Nanobody mutations against an ArsR family regulator

The target is a bacterial transcriptional regulator of the ArsR family, or possibly one domain of it.

Target sequence: MADRKTLIREYKERPKPAGVFQVKNNANGKIYLASSLNVEGSLNKQEFMLSSGAHRNKALQADWKKFGRYQFTFEILQIVKITEDPGFNVKDELSLLEEIWLEELEPVGDKGYNVNEKIREV

The binder is a nanobody, numbered sequentially along its chain rather than by an antibody scheme.

Starting binder: QVQLQESGGGLVQAGGSLRLSCAASGNTFSIKPMGWYRQAPGKEREFVAGIQGSDTFYADSVKGRFTISRDNAKNTVYLQMNSLKPEDTAVYYCAAQLYGEEDWYWGQGTQVTVSS

This is the structural model for those sequences.
Amino acid sequence: MADRKTLIREYKERPKPAGVFQVKNNANGKIYLASSLNVEGSLNKQEFMLSSGAHRNKALQADWKKFGRYQFTFEILQIVKITEDPGFNVKDELSLLEEIWLEELEPVGDKGYNVNEKIREV
Amino acid sequence: QVQLQESGGGLVQAGGSLRLSCAASGNTFSIKPMGWYRQAPGKEREFVAGIQGSDTFYADSVKGRFTISRDNAKNTVYLQMNSLKPEDTAVYYCAAQLYGEEDWYWGQGTQVTVSS
Repeated sequence: MADRKTLIREYKERPKPAGVFQVKNNANGKIYLASSLNVEGSLNKQEFMLSSGAHRNKALQADWKKFGRYQFTFEILQIVKITEDPGFNVKDELSLLEEIWLEELEPVGDKGYNVNEKIREV
Repeated sequence: QVQLQESGGGLVQAGGSLRLSCAASGNTFSIKPMGWYRQAPGKEREFVAGIQGSDTFYADSVKGRFTISRDNAKNTVYLQMNSLKPEDTAVYYCAAQLYGEEDWYWGQGTQVTVSS
């Protein structure tokens, strides 16, 4: 049996889900879309940064202050499925998923907060 | 109400280390996220590090050098600052948000000065 210290270390060191997420302003329909190798942590970071006034996306930050947090939805759109296939690469799969969602949502200009097509949140 | 008190600031030579502490007191049962911000003279306050549950977040400029941690039993958040640079010179503020509230509570700040 693995001891308690070993089990705790393995839990803390386990791979976190990679995925694509959005922050949606329900008042105007604008979307901030990004990918992350730790999608759950990156979503929490978005709310943290917006709530503290320190988000790097200035337009999103301004709308957060204008409309208030209850107008915003934080959602995981898709998680990368981990496979044992030879050649599988989580970063490549994440990049492909992000491209698909960017084409679907087009979160730029009047439709969103993205300045560039892809955003990798860390 | 929640009160935040920073400590551990001071003068240190470049390459040195400091550990900041932020003790929370008062009605602390609802504190959800906590973090550290800093403000250098003439600049806007900027995010340094944050902790929410088991998740930690860092500004790119401090990643790998600073570590945030939390002792829930003491309602205290720590910022271990290693490999300090003159550009880390600032007043460091602790901040916390209560669950269900939109506003943040801020400490008075602690000065960190890194000499070259």

The site is a mostly helical patch of the target, running from N44 to A54 and from W64 to Y70. Nothing here is measured: structures and effects on binding are all predictions. Each step mutates the baseline, the best design so far, and is compared with it.

1. With D55S in CDR2 and W104L in CDR3, predicted binding drops. Neither the starting binder nor this variant settles into a credible pose, so no contacts explain the loss. The starting sequence remains the baseline.

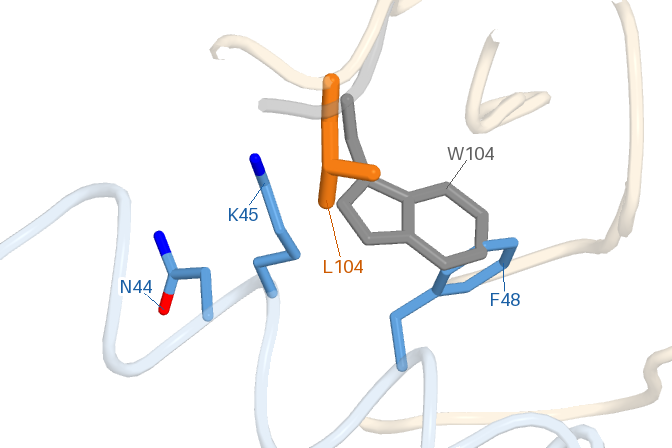
W104L near target N44, K45 and F48, with the old binder laid onto the new pose; the old side chain is gray, the new one orange and the target's residues blue. Here and below, any dashes link polar atoms that lie close in one sampled model; the description keeps to bonds found in a majority of the models.

2. The variant with I51E and A59L, both in CDR2, is predicted to gain affinity. The binder now has a defined pose, although E51 only grazes target F48 and L59 makes no consistent contact. The benefit may be indirect, through the shape of CDR2. Both mutations enter the baseline.

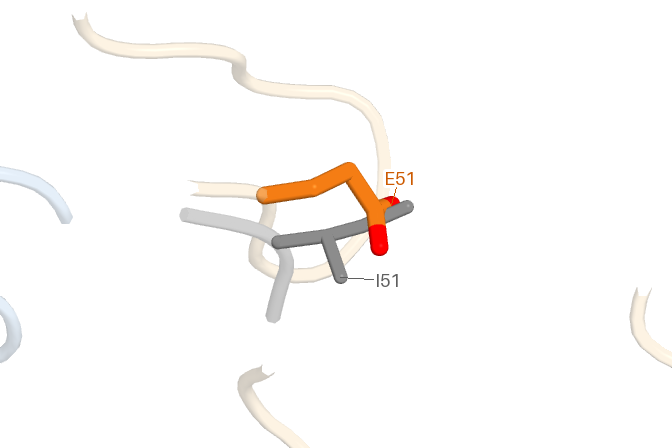
I51E, with no target residue close enough to be drawn.

3. After G50Q and D55E in CDR2, the binder is expected to bind far more loosely. In the baseline, G50 just brushes target F48 and D55 hydrogen bonds to target N44; the variant has no reliable pose. Glutamine may crowd the phenyl ring, and glutamate, one methylene longer than aspartate, may misplace the carboxylate.

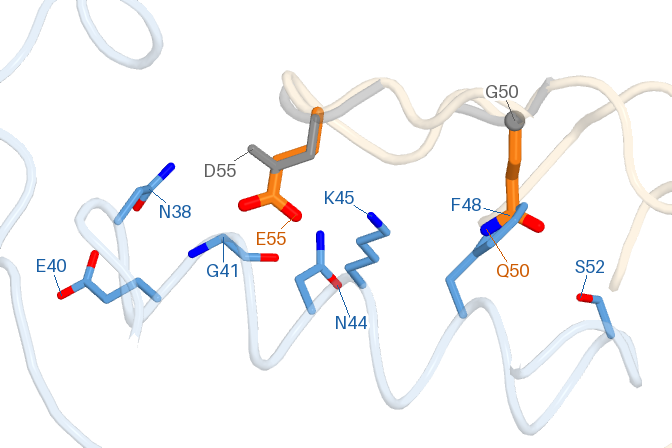
D55E and G50Q laid onto the earlier pose, with target N44, K45 and F48 among the residues drawn.

4. Combining D55Y and F57H in CDR2 sharply lowers modelled binding. Binder F57 lies against target K45, F48 and M49, a surface that is largely hydrophobic if we count the lysine's methylenes. Histidine is a smaller, more polar ring for that job, and the carboxylate facing target N44 goes too. The pose becomes uncertain, and either change could be responsible.

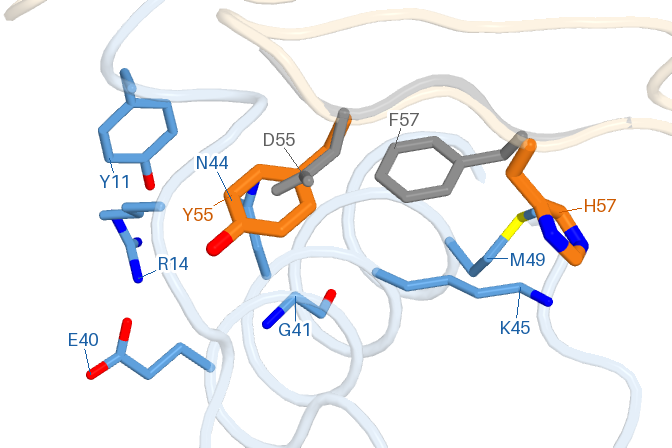
F57H and D55Y laid onto the earlier pose, near target N44, K45 and M49.

5. The variant with F57L in CDR2 and E101F and E102P in CDR3 is predicted to lose much of its affinity. No dependable pose remains. The two glutamates only skim the target around R69 and Y70, so losing the ring against target K45, F48 and M49 is a reasonable suspect. Proline could also distort CDR3.

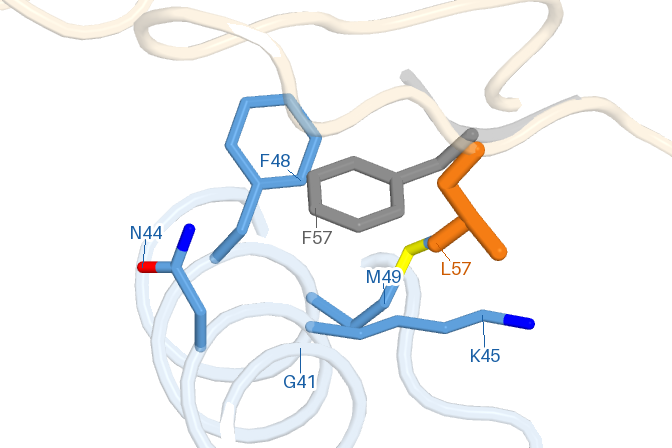
F57L laid onto the earlier pose, beside target K45, F48 and M49.

6. After S54D and F57M in CDR2 and Q97T in CDR3, the binder likely binds much more weakly. Binder S54 rests on target Y11 and Q97 lightly touches target S51 and R69, but the variant cannot be placed reliably. Methionine keeps position 57 hydrophobic without its flat face, which hints that shape matters there, though the other mutations cloud the comparison.

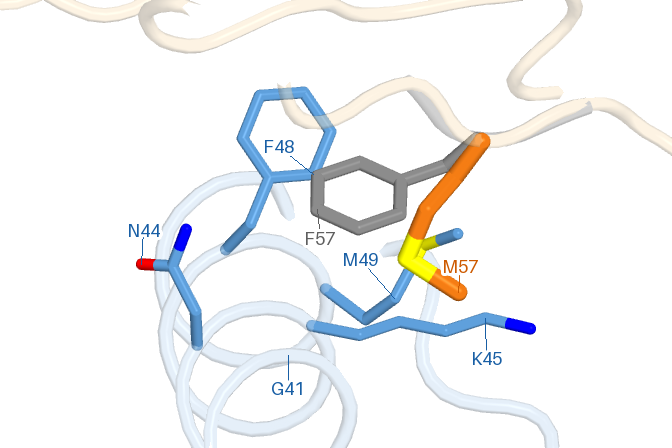
F57M laid onto the earlier pose, beside target K45, F48 and M49.

7. With G50A and D55Y, binding falls in the model. The light contact with target F48 and the hydrogen bond to target N44 give way to an uncertain pose. The drop is smaller than in step 4, which shares D55Y, suggesting that F57H costs more than G50A in this background.

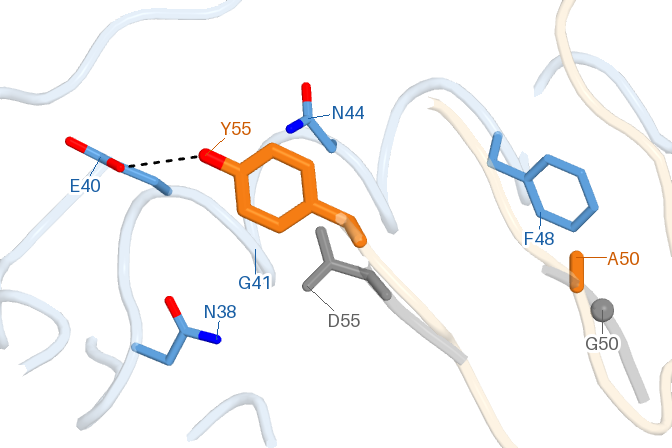
D55Y and G50A, with target N44 and F48 among the residues drawn.

8. The variant with E51I and D55S is computed to have lower affinity. It reverses one mutation of step 2, removing a faint contact with target F48, and shortens the side chain that bonds to target N44. The pose is again unresolved. Every replacement of binder D55 so far accompanies a loss, but always alongside another mutation.

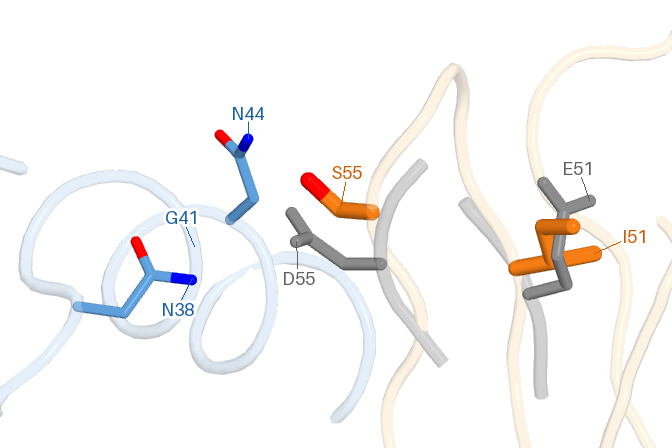
D55S and E51I near target N38, G41 and N44.

9. After P33K in CDR1 and E102Q in CDR3, the binder is expected to bind far more tightly. P33 simply packs against target F48. K33 keeps that packing and adds a salt bridge to target E47 and a hydrogen bond to target S51, despite the nearby positive charge of target R69. A long hydrocarbon stem with a charged tip suits an aromatic ring next to an acid. Position 102 stays peripheral, now brushing target S51 and Y70.

The wider interface shifts too. Binder Y37 takes over from binder F47 against target A54, binder E44 pairs with target K58, and binder Y58 makes a backbone hydrogen bond with target K45, while binder Q52 loses its bonds to target N44. The lysine is the more obvious explanation, but it is not isolated. Both mutations are carried forward.

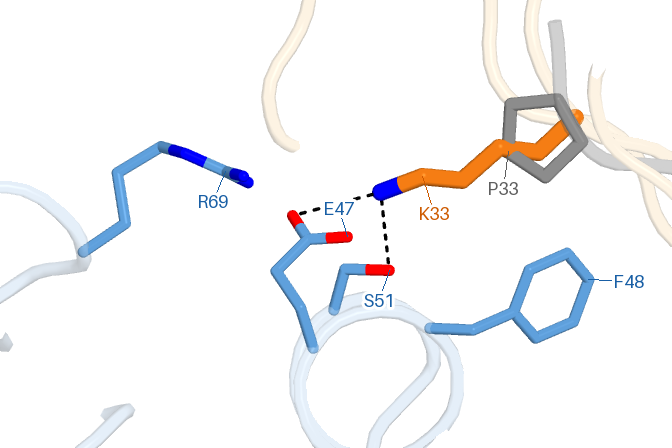
P33K among target E47, F48, S51 and R69.

10. Introducing K32D in CDR1 with E51I and F57Y in CDR2 raises predicted binding. Position 32 trades a like-charge approach to target R69 for one to target E47, and I51 grazes target F48 just as the glutamate did. Y57 keeps a ring on target K45 and F48, though no longer on N44.

Elsewhere, binder K33 now packs against target S51 instead of hydrogen bonding to it. Binder Y37 leaves target A54 and moves its hydrogen bond to the backbone of target S52, a residue that binder F47 now packs against. These exchanges do not clearly explain the gain, but they show that E51 is dispensable here. All three mutations join the baseline.

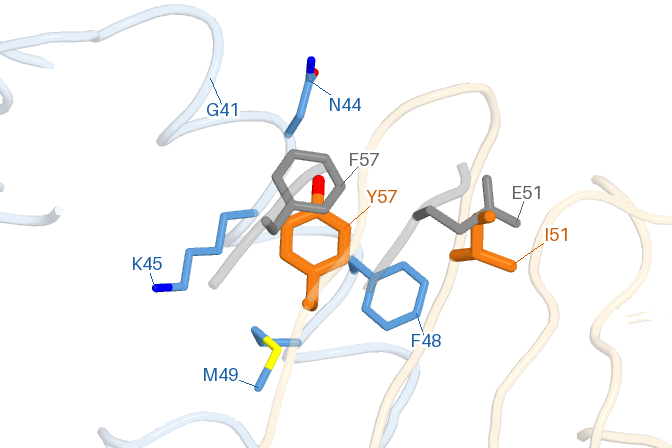
F57Y and E51I, with target K45, F48 and M49 among the residues drawn.

11. The variant with K33H, Y57T and G100S, one in each CDR, is predicted to be much weaker. Histidine is shorter than lysine and mostly neutral, so it is unlikely to keep the salt bridge to target E47. Threonine cannot cover target K45 and F48 as a ring does, and serine alters a residue whose backbone hydrogen bonds to target Y70. No convincing pose survives.

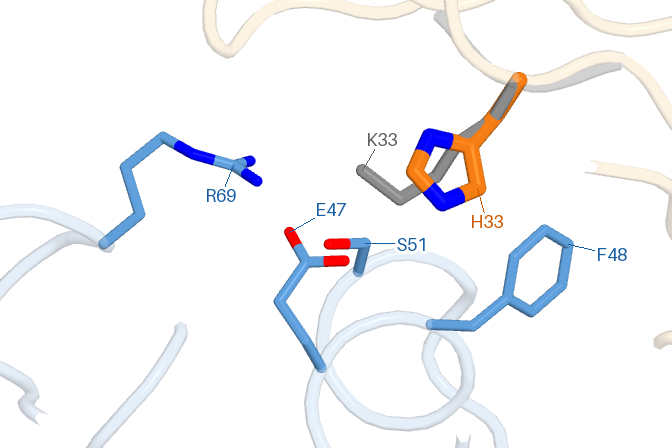
K33H laid onto the earlier pose, among target E47, F48, S51 and R69.

12. After K33P and M34I in CDR1, the binder likely binds far more loosely. It loses its defined pose. Proline has no charge to offer target E47, whereas M34 makes only marginal contact with target F48. Read with step 9, this supports an important role for the lysine, although M34I could disturb the nanobody's own core.

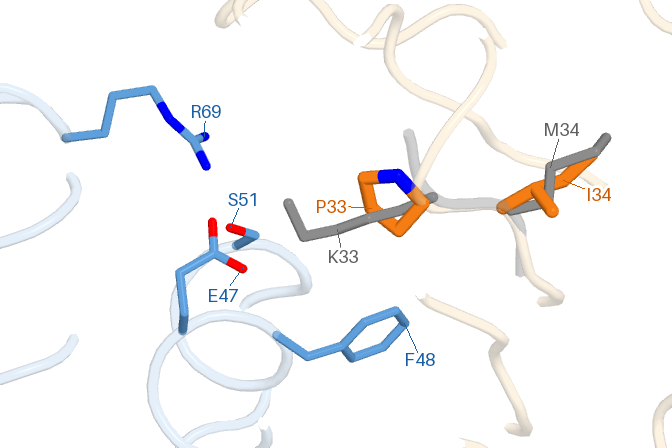
K33P and M34I laid onto the earlier pose, near target E47, F48, S51 and R69.

13. With M34R, Y57E and G100Y, modelled binding falls steeply. Arginine brings charge to a position that usually faces inward, and tyrosine adds bulk at the backbone contact with target Y70. Glutamate might pair with target K45, but it gives up the ring against target F48. With no trustworthy pose, we cannot apportion the loss.

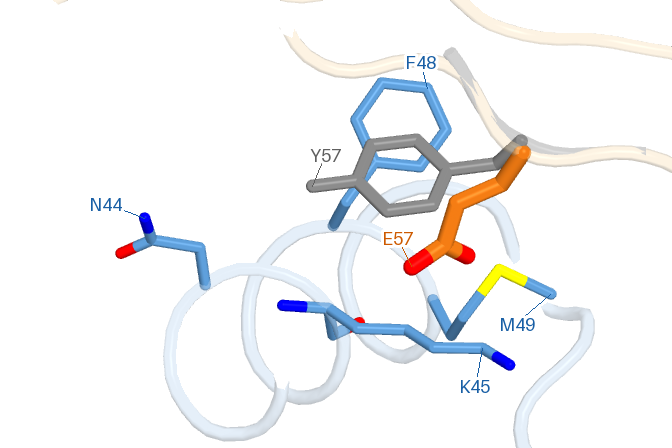
Y57E laid onto the earlier pose, beside target N44, K45, F48 and M49.

14. The variant with G100V and Q102D in CDR3 is computed to lose affinity. The pose holds, and V100 keeps the backbone hydrogen bond to target Y70, so that bond does not require glycine. In the baseline, Q102 hydrogen bonds to the backbone of target W64 and R69 and packs on G68. D102 replaces all this with a salt bridge to target R69, and binder D32 no longer sits near target E47. The electrostatics look better, but the longer amide, which can donate hydrogen bonds, probably fits this loop more closely.

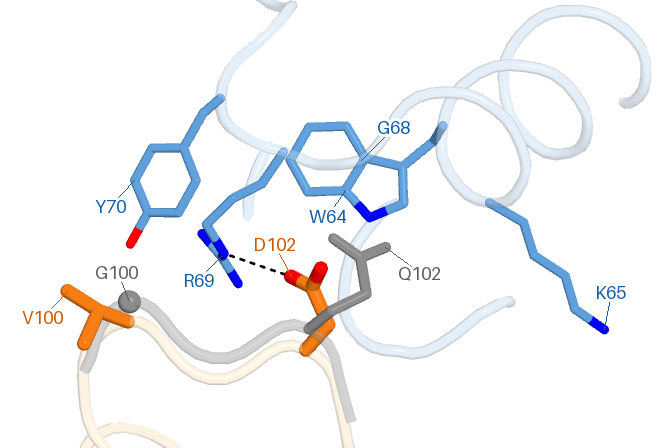
Q102D and G100V beside target W64, K65, G68, R69 and Y70.

15. After K33R in CDR1 and Y99R and Q102T in CDR3, the binder is expected to bind much less tightly. R33 retains the salt bridge to target E47 and the packing on F48, but loses S51. Position 99 has no lasting contact before or after, and T102 has none either. The backbone hydrogen bonds from binder G100 to target Y70 and from binder E101 to target R69 also disappear. CDR3 seems to let go, and neither the surviving salt bridge nor relief of the like-charge approaches at binder positions 32 and 33 compensates.

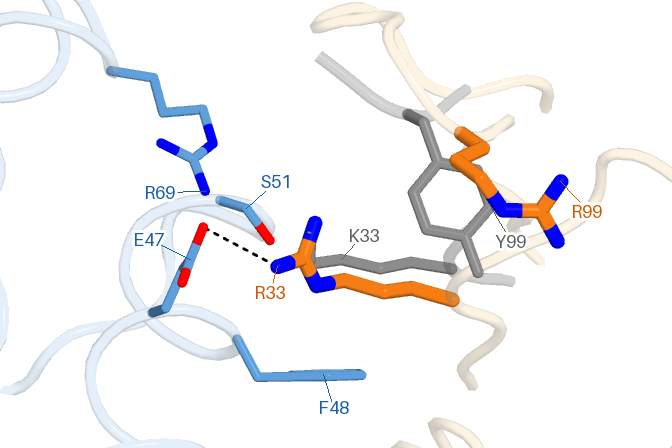
K33R and Y99R, with target E47, F48, S51 and R69.

16. Pairing G50A with Y57T greatly reduces predicted binding. Both positions face target F48, one with a light touch and the other with a ring that also covers target K45. The pose is no longer defined even though binder K33 is intact, so the lysine alone appears insufficient.

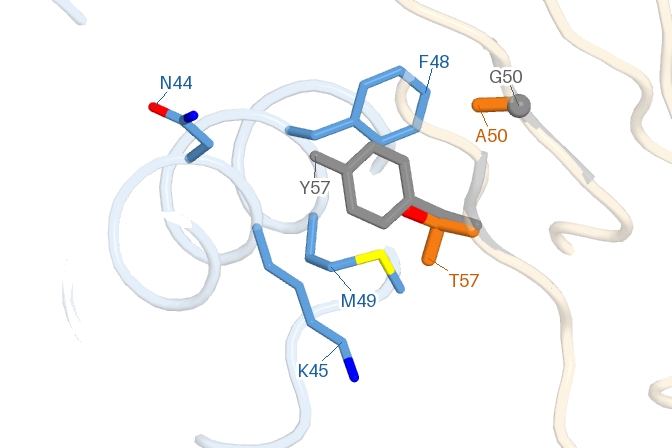
Y57T and G50A laid onto the earlier pose, near target K45, F48 and M49.

17. The variant with G50L and Y57F is predicted to have far lower affinity. It has no reliable pose. Phenylalanine at 57 packs on target K45 and F48 in earlier baselines, so suspicion falls mainly on leucine, which may fill the room that G50 leaves for target F48.

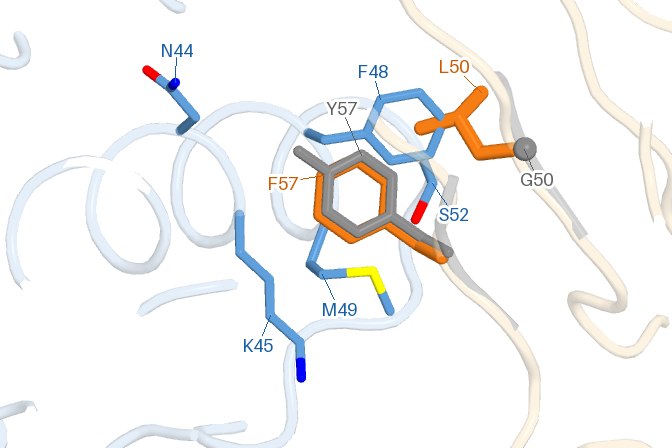
Y57F and G50L laid onto the earlier pose, near target K45, F48, M49 and S52.

18. After Y57N and G100S, the binder likely binds far more weakly. Asparagine is small and polar where tyrosine covers target K45 and F48, and the pose dissolves. Since even valine at 100 keeps the backbone bond to target Y70 in step 14, the missing ring is the likelier cause.

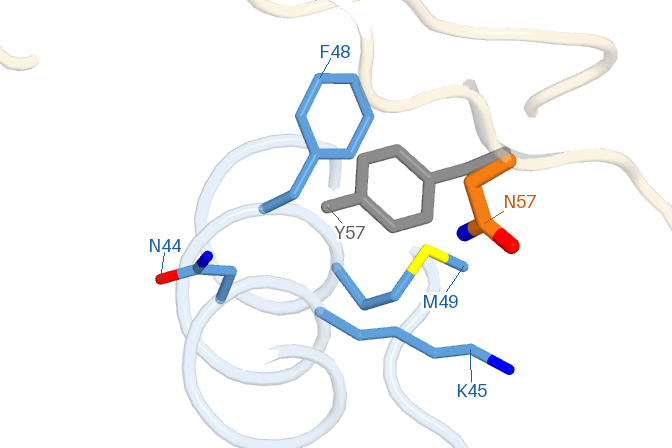
Y57N laid onto the earlier pose, beside target N44, K45, F48 and M49.

The best design is the one from step 10, carrying K32D, P33K, F57Y, A59L and E102Q, with position 51 back to isoleucine. It is predicted to bind far better than the start, through a confidently modelled interface.

Final binder: QVQLQESGGGLVQAGGSLRLSCAASGNTFSIDKMGWYRQAPGKEREFVAGIQGSDTYYLDSVKGRFTISRDNAKNTVYLQMNSLKPEDTAVYYCAAQLYGEQDWYWGQGTQVTVSS

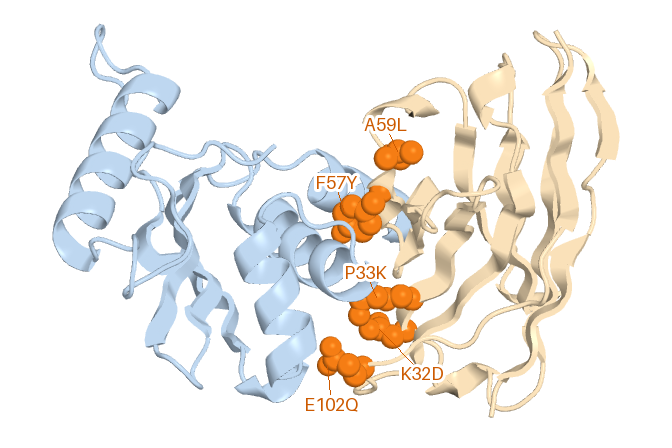
The final complex, with the target pale blue, the binder pale orange and side chains that differ from the start as orange spheres.

The predictions favor a binder that surrounds target F48. They prefer lysine at binder position 33, packing on that ring while reaching target E47, and tyrosine or phenylalanine at 57, lying across target K45 and F48. Binder Q52 adds packing on F48, and glycine at 50 appears to leave it room. The framework takes part too: binder F47 covers target F48, M49, S52 and A54, while binder Y37 bonds to the backbone of target S52.

In CDR3, the models favor hydrogen bonds involving backbone: binder G100 and E101 with target Y70 and R69, and a glutamine at 102 reaching the backbone of target W64 and R69. Binder W104 packs on target S51 and S52 and bonds to the S51 backbone. Like charges remain close at binder D32, K33 and K63, facing target E47, R69 and K45 respectively, and seem tolerated.

Since every step changes several residues, these preferences are inferences. The predictions argue against bulk at binder position 50, anything but a large aromatic ring at 57, replacing K33 or D55, and shortening Q102, even to gain a salt bridge.